Side chains at the interface of a minibinder and a CYTH domain

The target is a bacterial CYTH domain-containing protein.

Target sequence: MKWEIEKKFLVKGDSYKRAPFQHVTQGYLSEDKNRTIRIRIADNQGWLTIKGKSEGIKRIEFEYKIPGDDAMELLKLSLHQPIKKTRYLYEYKNHLFEVDEFHAANQGLVLCEIELKNESEQFDRPDFLGEEVSHDPRYYNLSLSITPFSTWKS

Starting minibinder: QNRANLTPEEAANEFKLGLFEELIRAVVRRGKVEAARRIVRRIMVQAVGPELAEESYDELLERARQ

Structure prediction before any mutation:
Amino acid sequence: MKWEIEKKFLVKGDSYKRAPFQHVTQGYLSEDKNRTIRIRIADNQGWLTIKGKSEGIKRIEFEYKIPGDDAMELLKLSLHQPIKKTRYLYEYKNHLFEVDEFHAANQGLVLCEIELKNESEQFDRPDFLGEEVSHDPRYYNLSLSITPFSTWKS
Amino acid sequence: QNRANLTPEEAANEFKLGLFEELIRAVVRRGKVEAARRIVRRIMVQAVGPELAEESYDELLERARQ
């Protein structure tokens, strides 16, 4: 059992695109925010992630590495269209910034996540970080699978 | 049922099995049963070990069908 603590930001510019990246497809087998069941494929590797209730910016989570073919089969059970995104792995001054460029129904959205050891951990900000949206539920990946960015009023 | 006396490991396993019940329920509901069942069973073994997975799988499947 591990507590995951992360912050989430809007992204400006494209300087993160120099980083290595992976192609991600993920789907959700539950709509319950307190009992999340997520399947993810990154390139050829799959994961099943099970998340409990949120307590601020942290949640209890279990993650199991599974074959990509198994993840593909489970993704067929997704409640909504799976999320497709390109994840850039941008290392900056001892922190990993995961920058997600969303595609398909979420086209036009770019978000950055950083995992922290604790809620007060300090980090240096790369130039592409915009406004923090950690507590805006519209930007949760589960929420984006249900109410894609393309359906938001602009 | 008295859950106050569970060890941390037993409490974690109980939480995991509850989520695996939800996963099995999703598989049963959507009719893609045989391949997905084998996959879920393998992941259960990874998550809670072979003995507890074997003891639990059929019960969770039966509850998911109710």

All structures and effects on binding here are computed rather than measured, reflecting how a prediction model judges each interface.

Q: What does F20V+Q46I do to the starting binder?

A: Predicted affinity falls, and the start remains the running best. In helix 1, valine loses the contact F20 makes with target L48. In helix 2, I46 still meets target Y64 but cannot form glutamine's hydrogen bond to the K65 backbone. Binder I43 also loses its packing on target Y64 and I66.

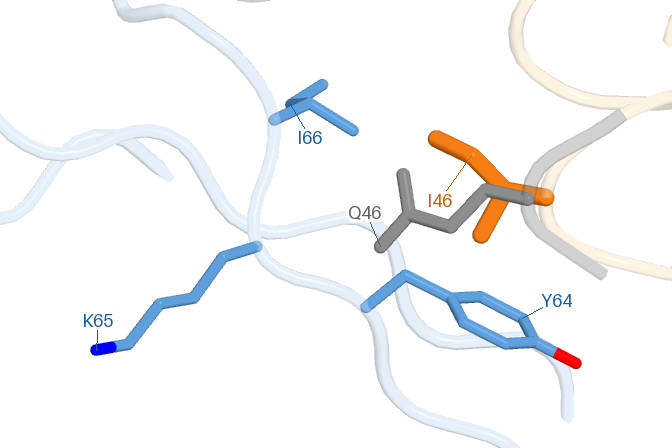
Q46I is shown with the old side chain gray, the new one orange, and target Y64, K65 and I66 blue. These views use one predicted model apiece and draw its polar contacts as dashes; only those that persist from model to model count as bonds in the text.

Q: How does E22L+I43E fare?

A: It comes out far behind the start in the prediction. L22 gains packing against target R35, but E43 brings a charge against target L48 and I66, probably a costly mismatch with those hydrophobic side chains. Binder Q46 also lets go of target Y64 and K65.

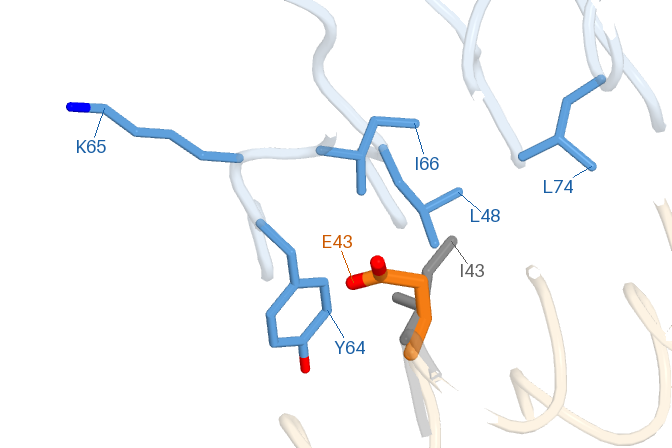
I43E is shown with target L48, Y64 and I66.

Q: What about L17F+G18P+V27F, all in helix 1?

A: This is a better predicted binder and becomes the running best. V27 rests on target L77, while the larger F27 also reaches L74, plausibly covering that hydrophobic surface more fully. F17 makes no lasting contact, and P18 gives up a backbone hydrogen bond to target R35. No substitution can be credited alone.

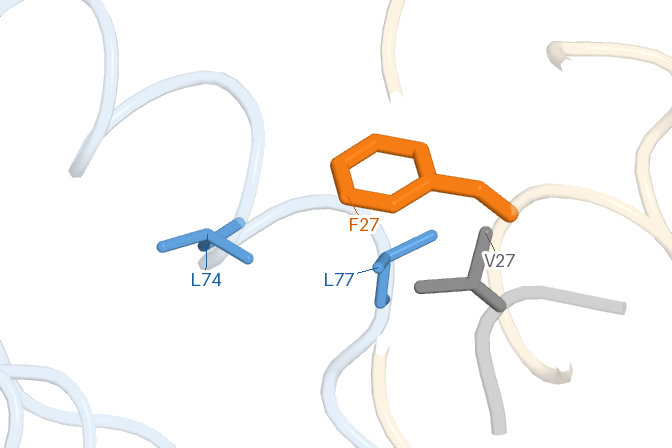
V27F appears beside target L74 and L77.

Q: Does K16Q+R42Y change the picture?

A: Predicted affinity is about level, so the pair is not kept. Q16 retains the contact with target F62 and adds a hydrogen bond to Y64. Y42 trades a salt bridge with target D70 for packing on I66. These changes may offset each other.

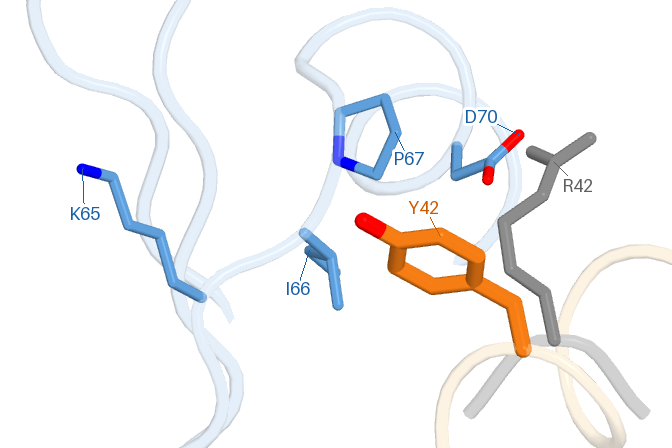
R42Y is drawn with target I66, P67 and D70.

Q: What follows from K32R+Q46A?

A: The pair is predicted to be tolerated, leaving the running best unchanged. In the binder's loop, R32 turns a glancing contact with target E73 into a salt bridge. A46 only grazes target Y64 and loses the hydrogen bond to K65, which is either dispensable or compensated.

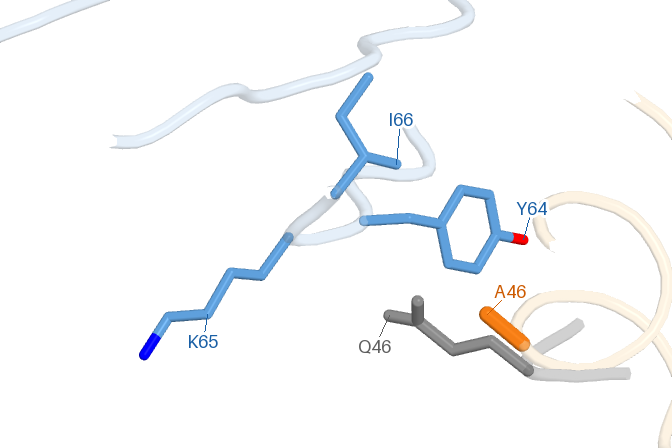
Q46A is shown near target Y64, K65 and I66.

Q: How does P18G+L23I compare?

A: Predicted affinity rises, making this the running best. L23 only brushes the target, whereas I23 settles against target L29, I37 and L48, suggesting that its branching suits this hydrophobic patch. Binder L19 also regains target R35. The restored G18 makes as little contact as proline but may relieve strain in the helix, so either substitution could contribute.

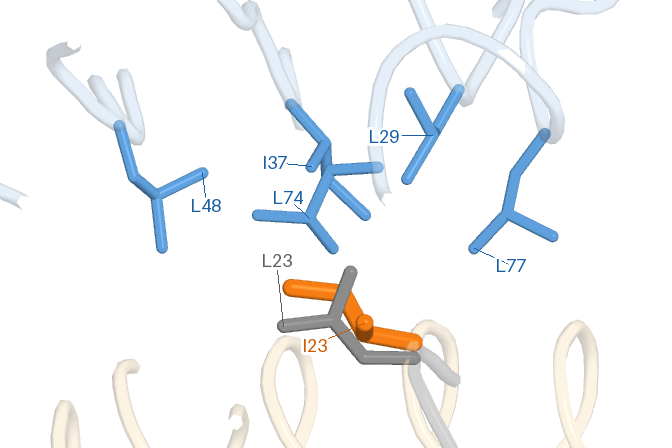
L23I appears among target L29, I37 and L48.

Q: Where does F27A+Q46Y land?

A: It brings a large predicted loss and is dropped. A27 keeps target L77 but no longer reaches L74. Y46, despite its size, hardly meets target Y64 and loses the hydrogen bond to K65. Lost hydrophobic coverage and a poorly accommodated ring may both matter.

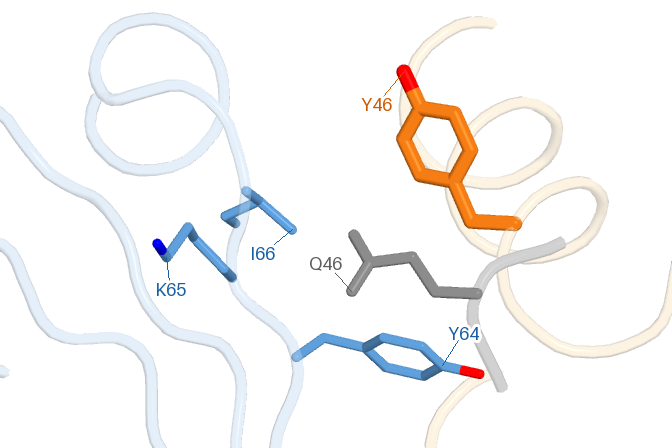
Q46Y is drawn beside target Y64, K65 and I66.

Q: What happens with F15L+K16A+R30V?

A: This is a poorer predicted binder than the running best. F15 lies against target I50, K51, G52 and F62, K16 against target I50 and F62, and R30 against target L77. Each smaller replacement makes only faint contact, which probably loosens helix 1 along its length.

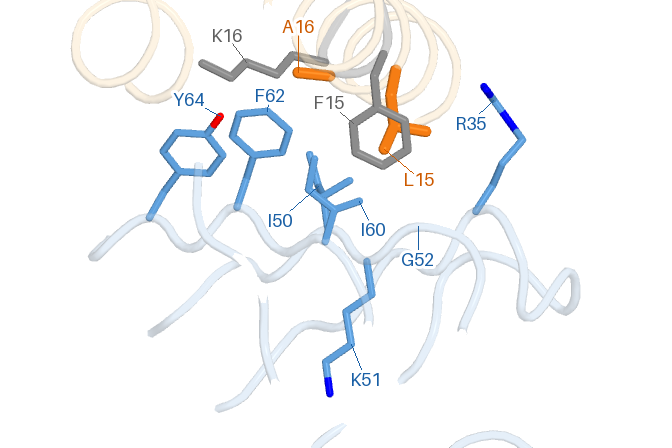
F15L+K16A is shown with target I50, K51, G52 and F62.

Q: And F15D+I23V?

A: It comes out behind in the prediction and is set aside. The short, charged D15 keeps none of the aromatic ring's steady contacts. V23 holds target L29 and I37 but, being a carbon smaller than isoleucine, loses L48.

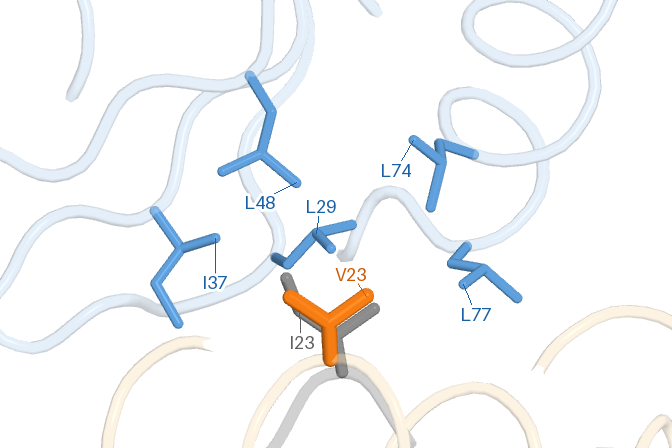
I23V appears with target L29, I37 and L48.

Q: What is the effect of P8T+Q46G?

A: The prediction hardly moves, and the running best stands. Binder position 8 has no stable contact either way. G46 gives up both the packing on target Y64 and the hydrogen bond to K65, suggesting that glutamine contributes little here overall.

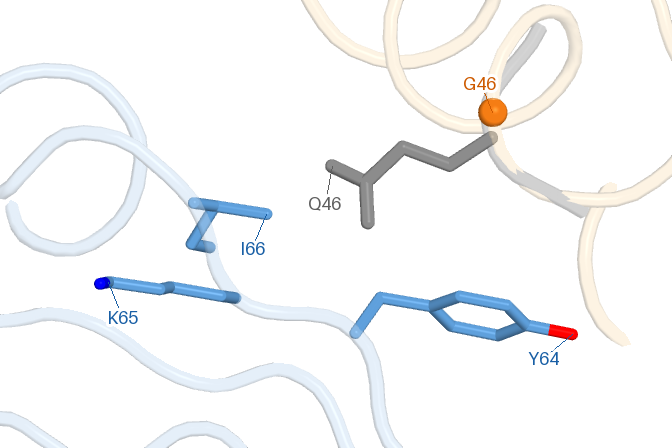
Q46G is drawn near target Y64, K65 and I66.

Q: How does the interface take K16H+E22D+A47F?

A: Predicted affinity falls sharply, and none is kept. H16 exchanges packing on target I50 and F62 for a hydrogen bond to Y64. D22 preserves the salt bridge with target R35 but loses I37. F47 adds target L48 to its Y64 contact, yet binder F15 and L19 shed contacts, perhaps because the added bulk shifts helix 1.

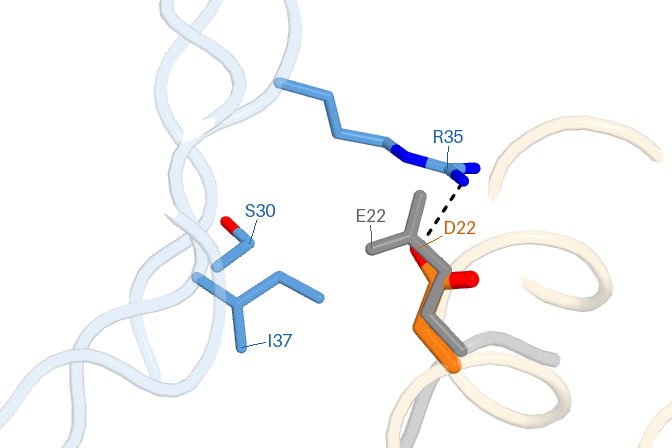
E22D is shown beside target S30, R35 and I37.

Q: What comes of E22R+I23A+F27D?

A: The combination is predicted to be severely damaging and is discarded. The binder cannot be placed reliably, so only the old contacts offer clues. R22 would face target R35 with a like charge, A23 would underfill the patch at target L29, I37 and L48, and D27 would bring a charge to target L74 and L77.

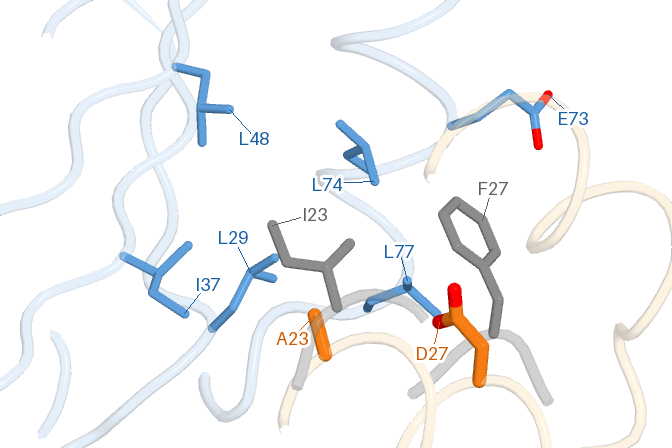
I23A+F27D appears with target L29, I37, L48, L74 and L77.

Q: How does K16E+L19Y+F20V rank?

A: It is a much poorer predicted binder than the running best. E16 loses target I50 and F62, and V20 loses target Y64. Y19 gains a hydrogen bond to that tyrosine but leaves target R35, while binder I43 comes away from target Y64 and I66. The new bond apparently cannot repay so much lost packing.

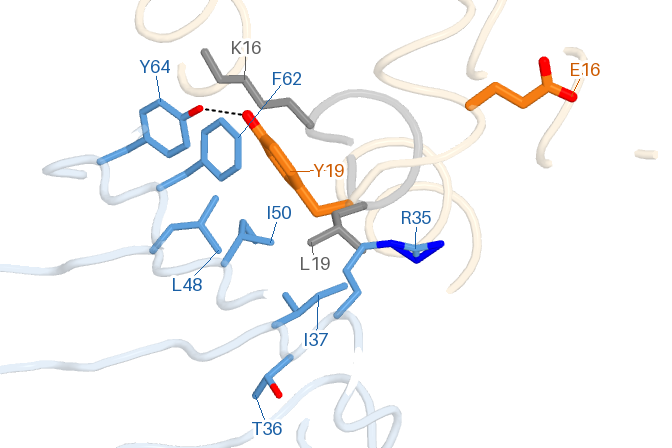
K16E+L19Y is drawn with target R35, I37, I50, F62 and Y64.

Q: What does A26G+A35K bring?

A: It is roughly neutral in the prediction and is not carried forward. G26 retains little of alanine's contact with target L77. K35 reaches the target where alanine does not, forming a salt bridge with E73, but the nearby positive charge of target K76 may blunt the benefit.

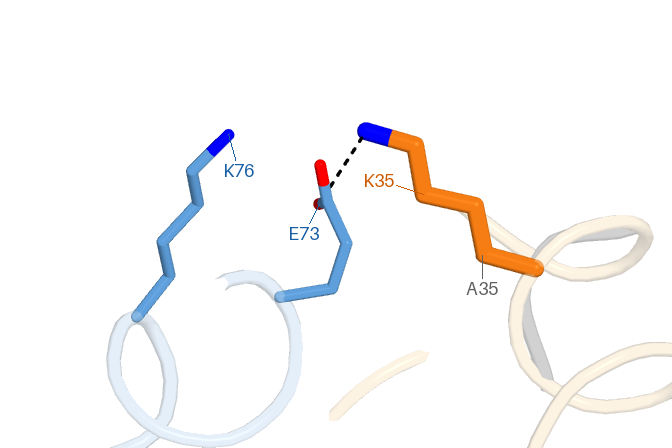
A35K is shown with target E73 and K76.

Q: Where does L19A+Q46D leave the binder?

A: It comes out ahead in the prediction and becomes the running best. A19 touches target R35, I37 and I50 just as leucine does. Binder F15 gains target R35, and F20 moves from target Y64 to I50, which binder K16 leaves. D46 keeps target Y64 without the hydrogen bond to K65. Alanine may let helix 1 sit closer, though its effect is not separated from aspartate's.

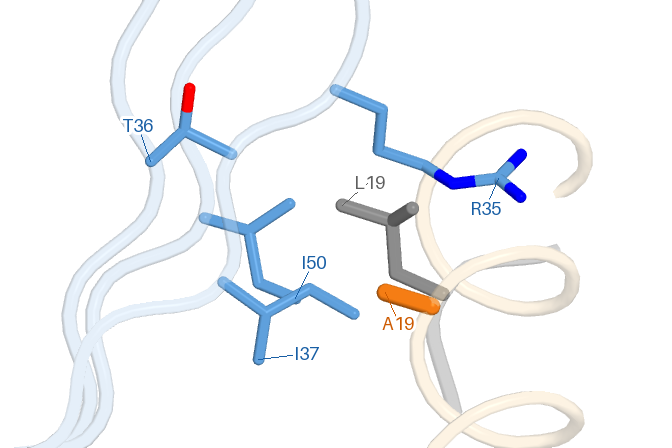
L19A appears beside target R35, I37 and I50.

Q: What results from G18I+E22F+I23L?

A: The result is a predicted loss, so the running best holds. I18 packs against target R35, which glycine only skims. F22 meets target L29 and I37 but forfeits the salt bridge with R35, and L23 keeps only target L48. Added hydrophobic bulk does not seem to make up for the lost charge pairing and fit.

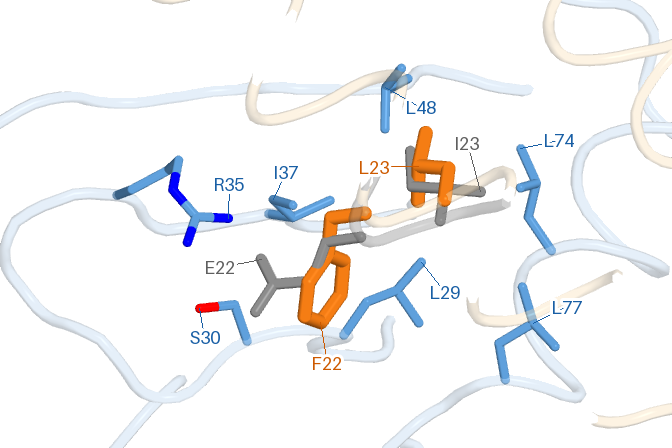
E22F+I23L is drawn with target L29, R35, I37 and L48.

The best design overall carries L17F+L19A+L23I+V27F+Q46D. It has a confidently modelled interface and is a far better predicted binder than the start.

Its sequence: QNRANLTPEEAANEFKFGAFEEIIRAFVRRGKVEAARRIVRRIMVDAVGPELAEESYDELLERARQ

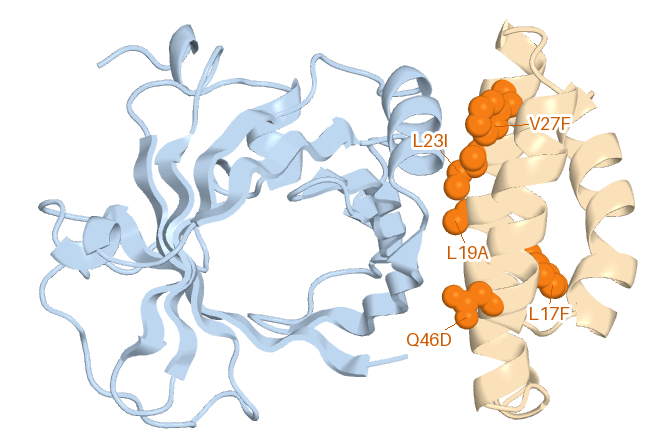
The whole complex shows the target in pale blue and the binder in pale orange, with side chains that differ from the start as orange spheres.

Against this target, the predictions favor a closely fitted hydrophobic face with a few paired charges, although each preference is inferred from substitutions made together. On helix 1, they favor aromatic F15 against target I50, G52 and F62, aromatic F20 near target I50, and a small A19 facing target R35 and I37. Branched I23 suits target L29, I37 and L48, while the large F27 spans target L74 and L77. On helix 2, hydrophobic I43 lies against target L48, Y64 and I66.

Binder E22 pairs with target R35, and binder R38 and R42 pair with target D70, though R42 appears replaceable. Binder position 46 accepts small or polar residues without needing its hydrogen bond. The predictions argue against shrinking binder positions 15, 20, 23 or 27, putting acidic residues at 15, 27 or 43, and adding bulky rings at 19, 46 or 47.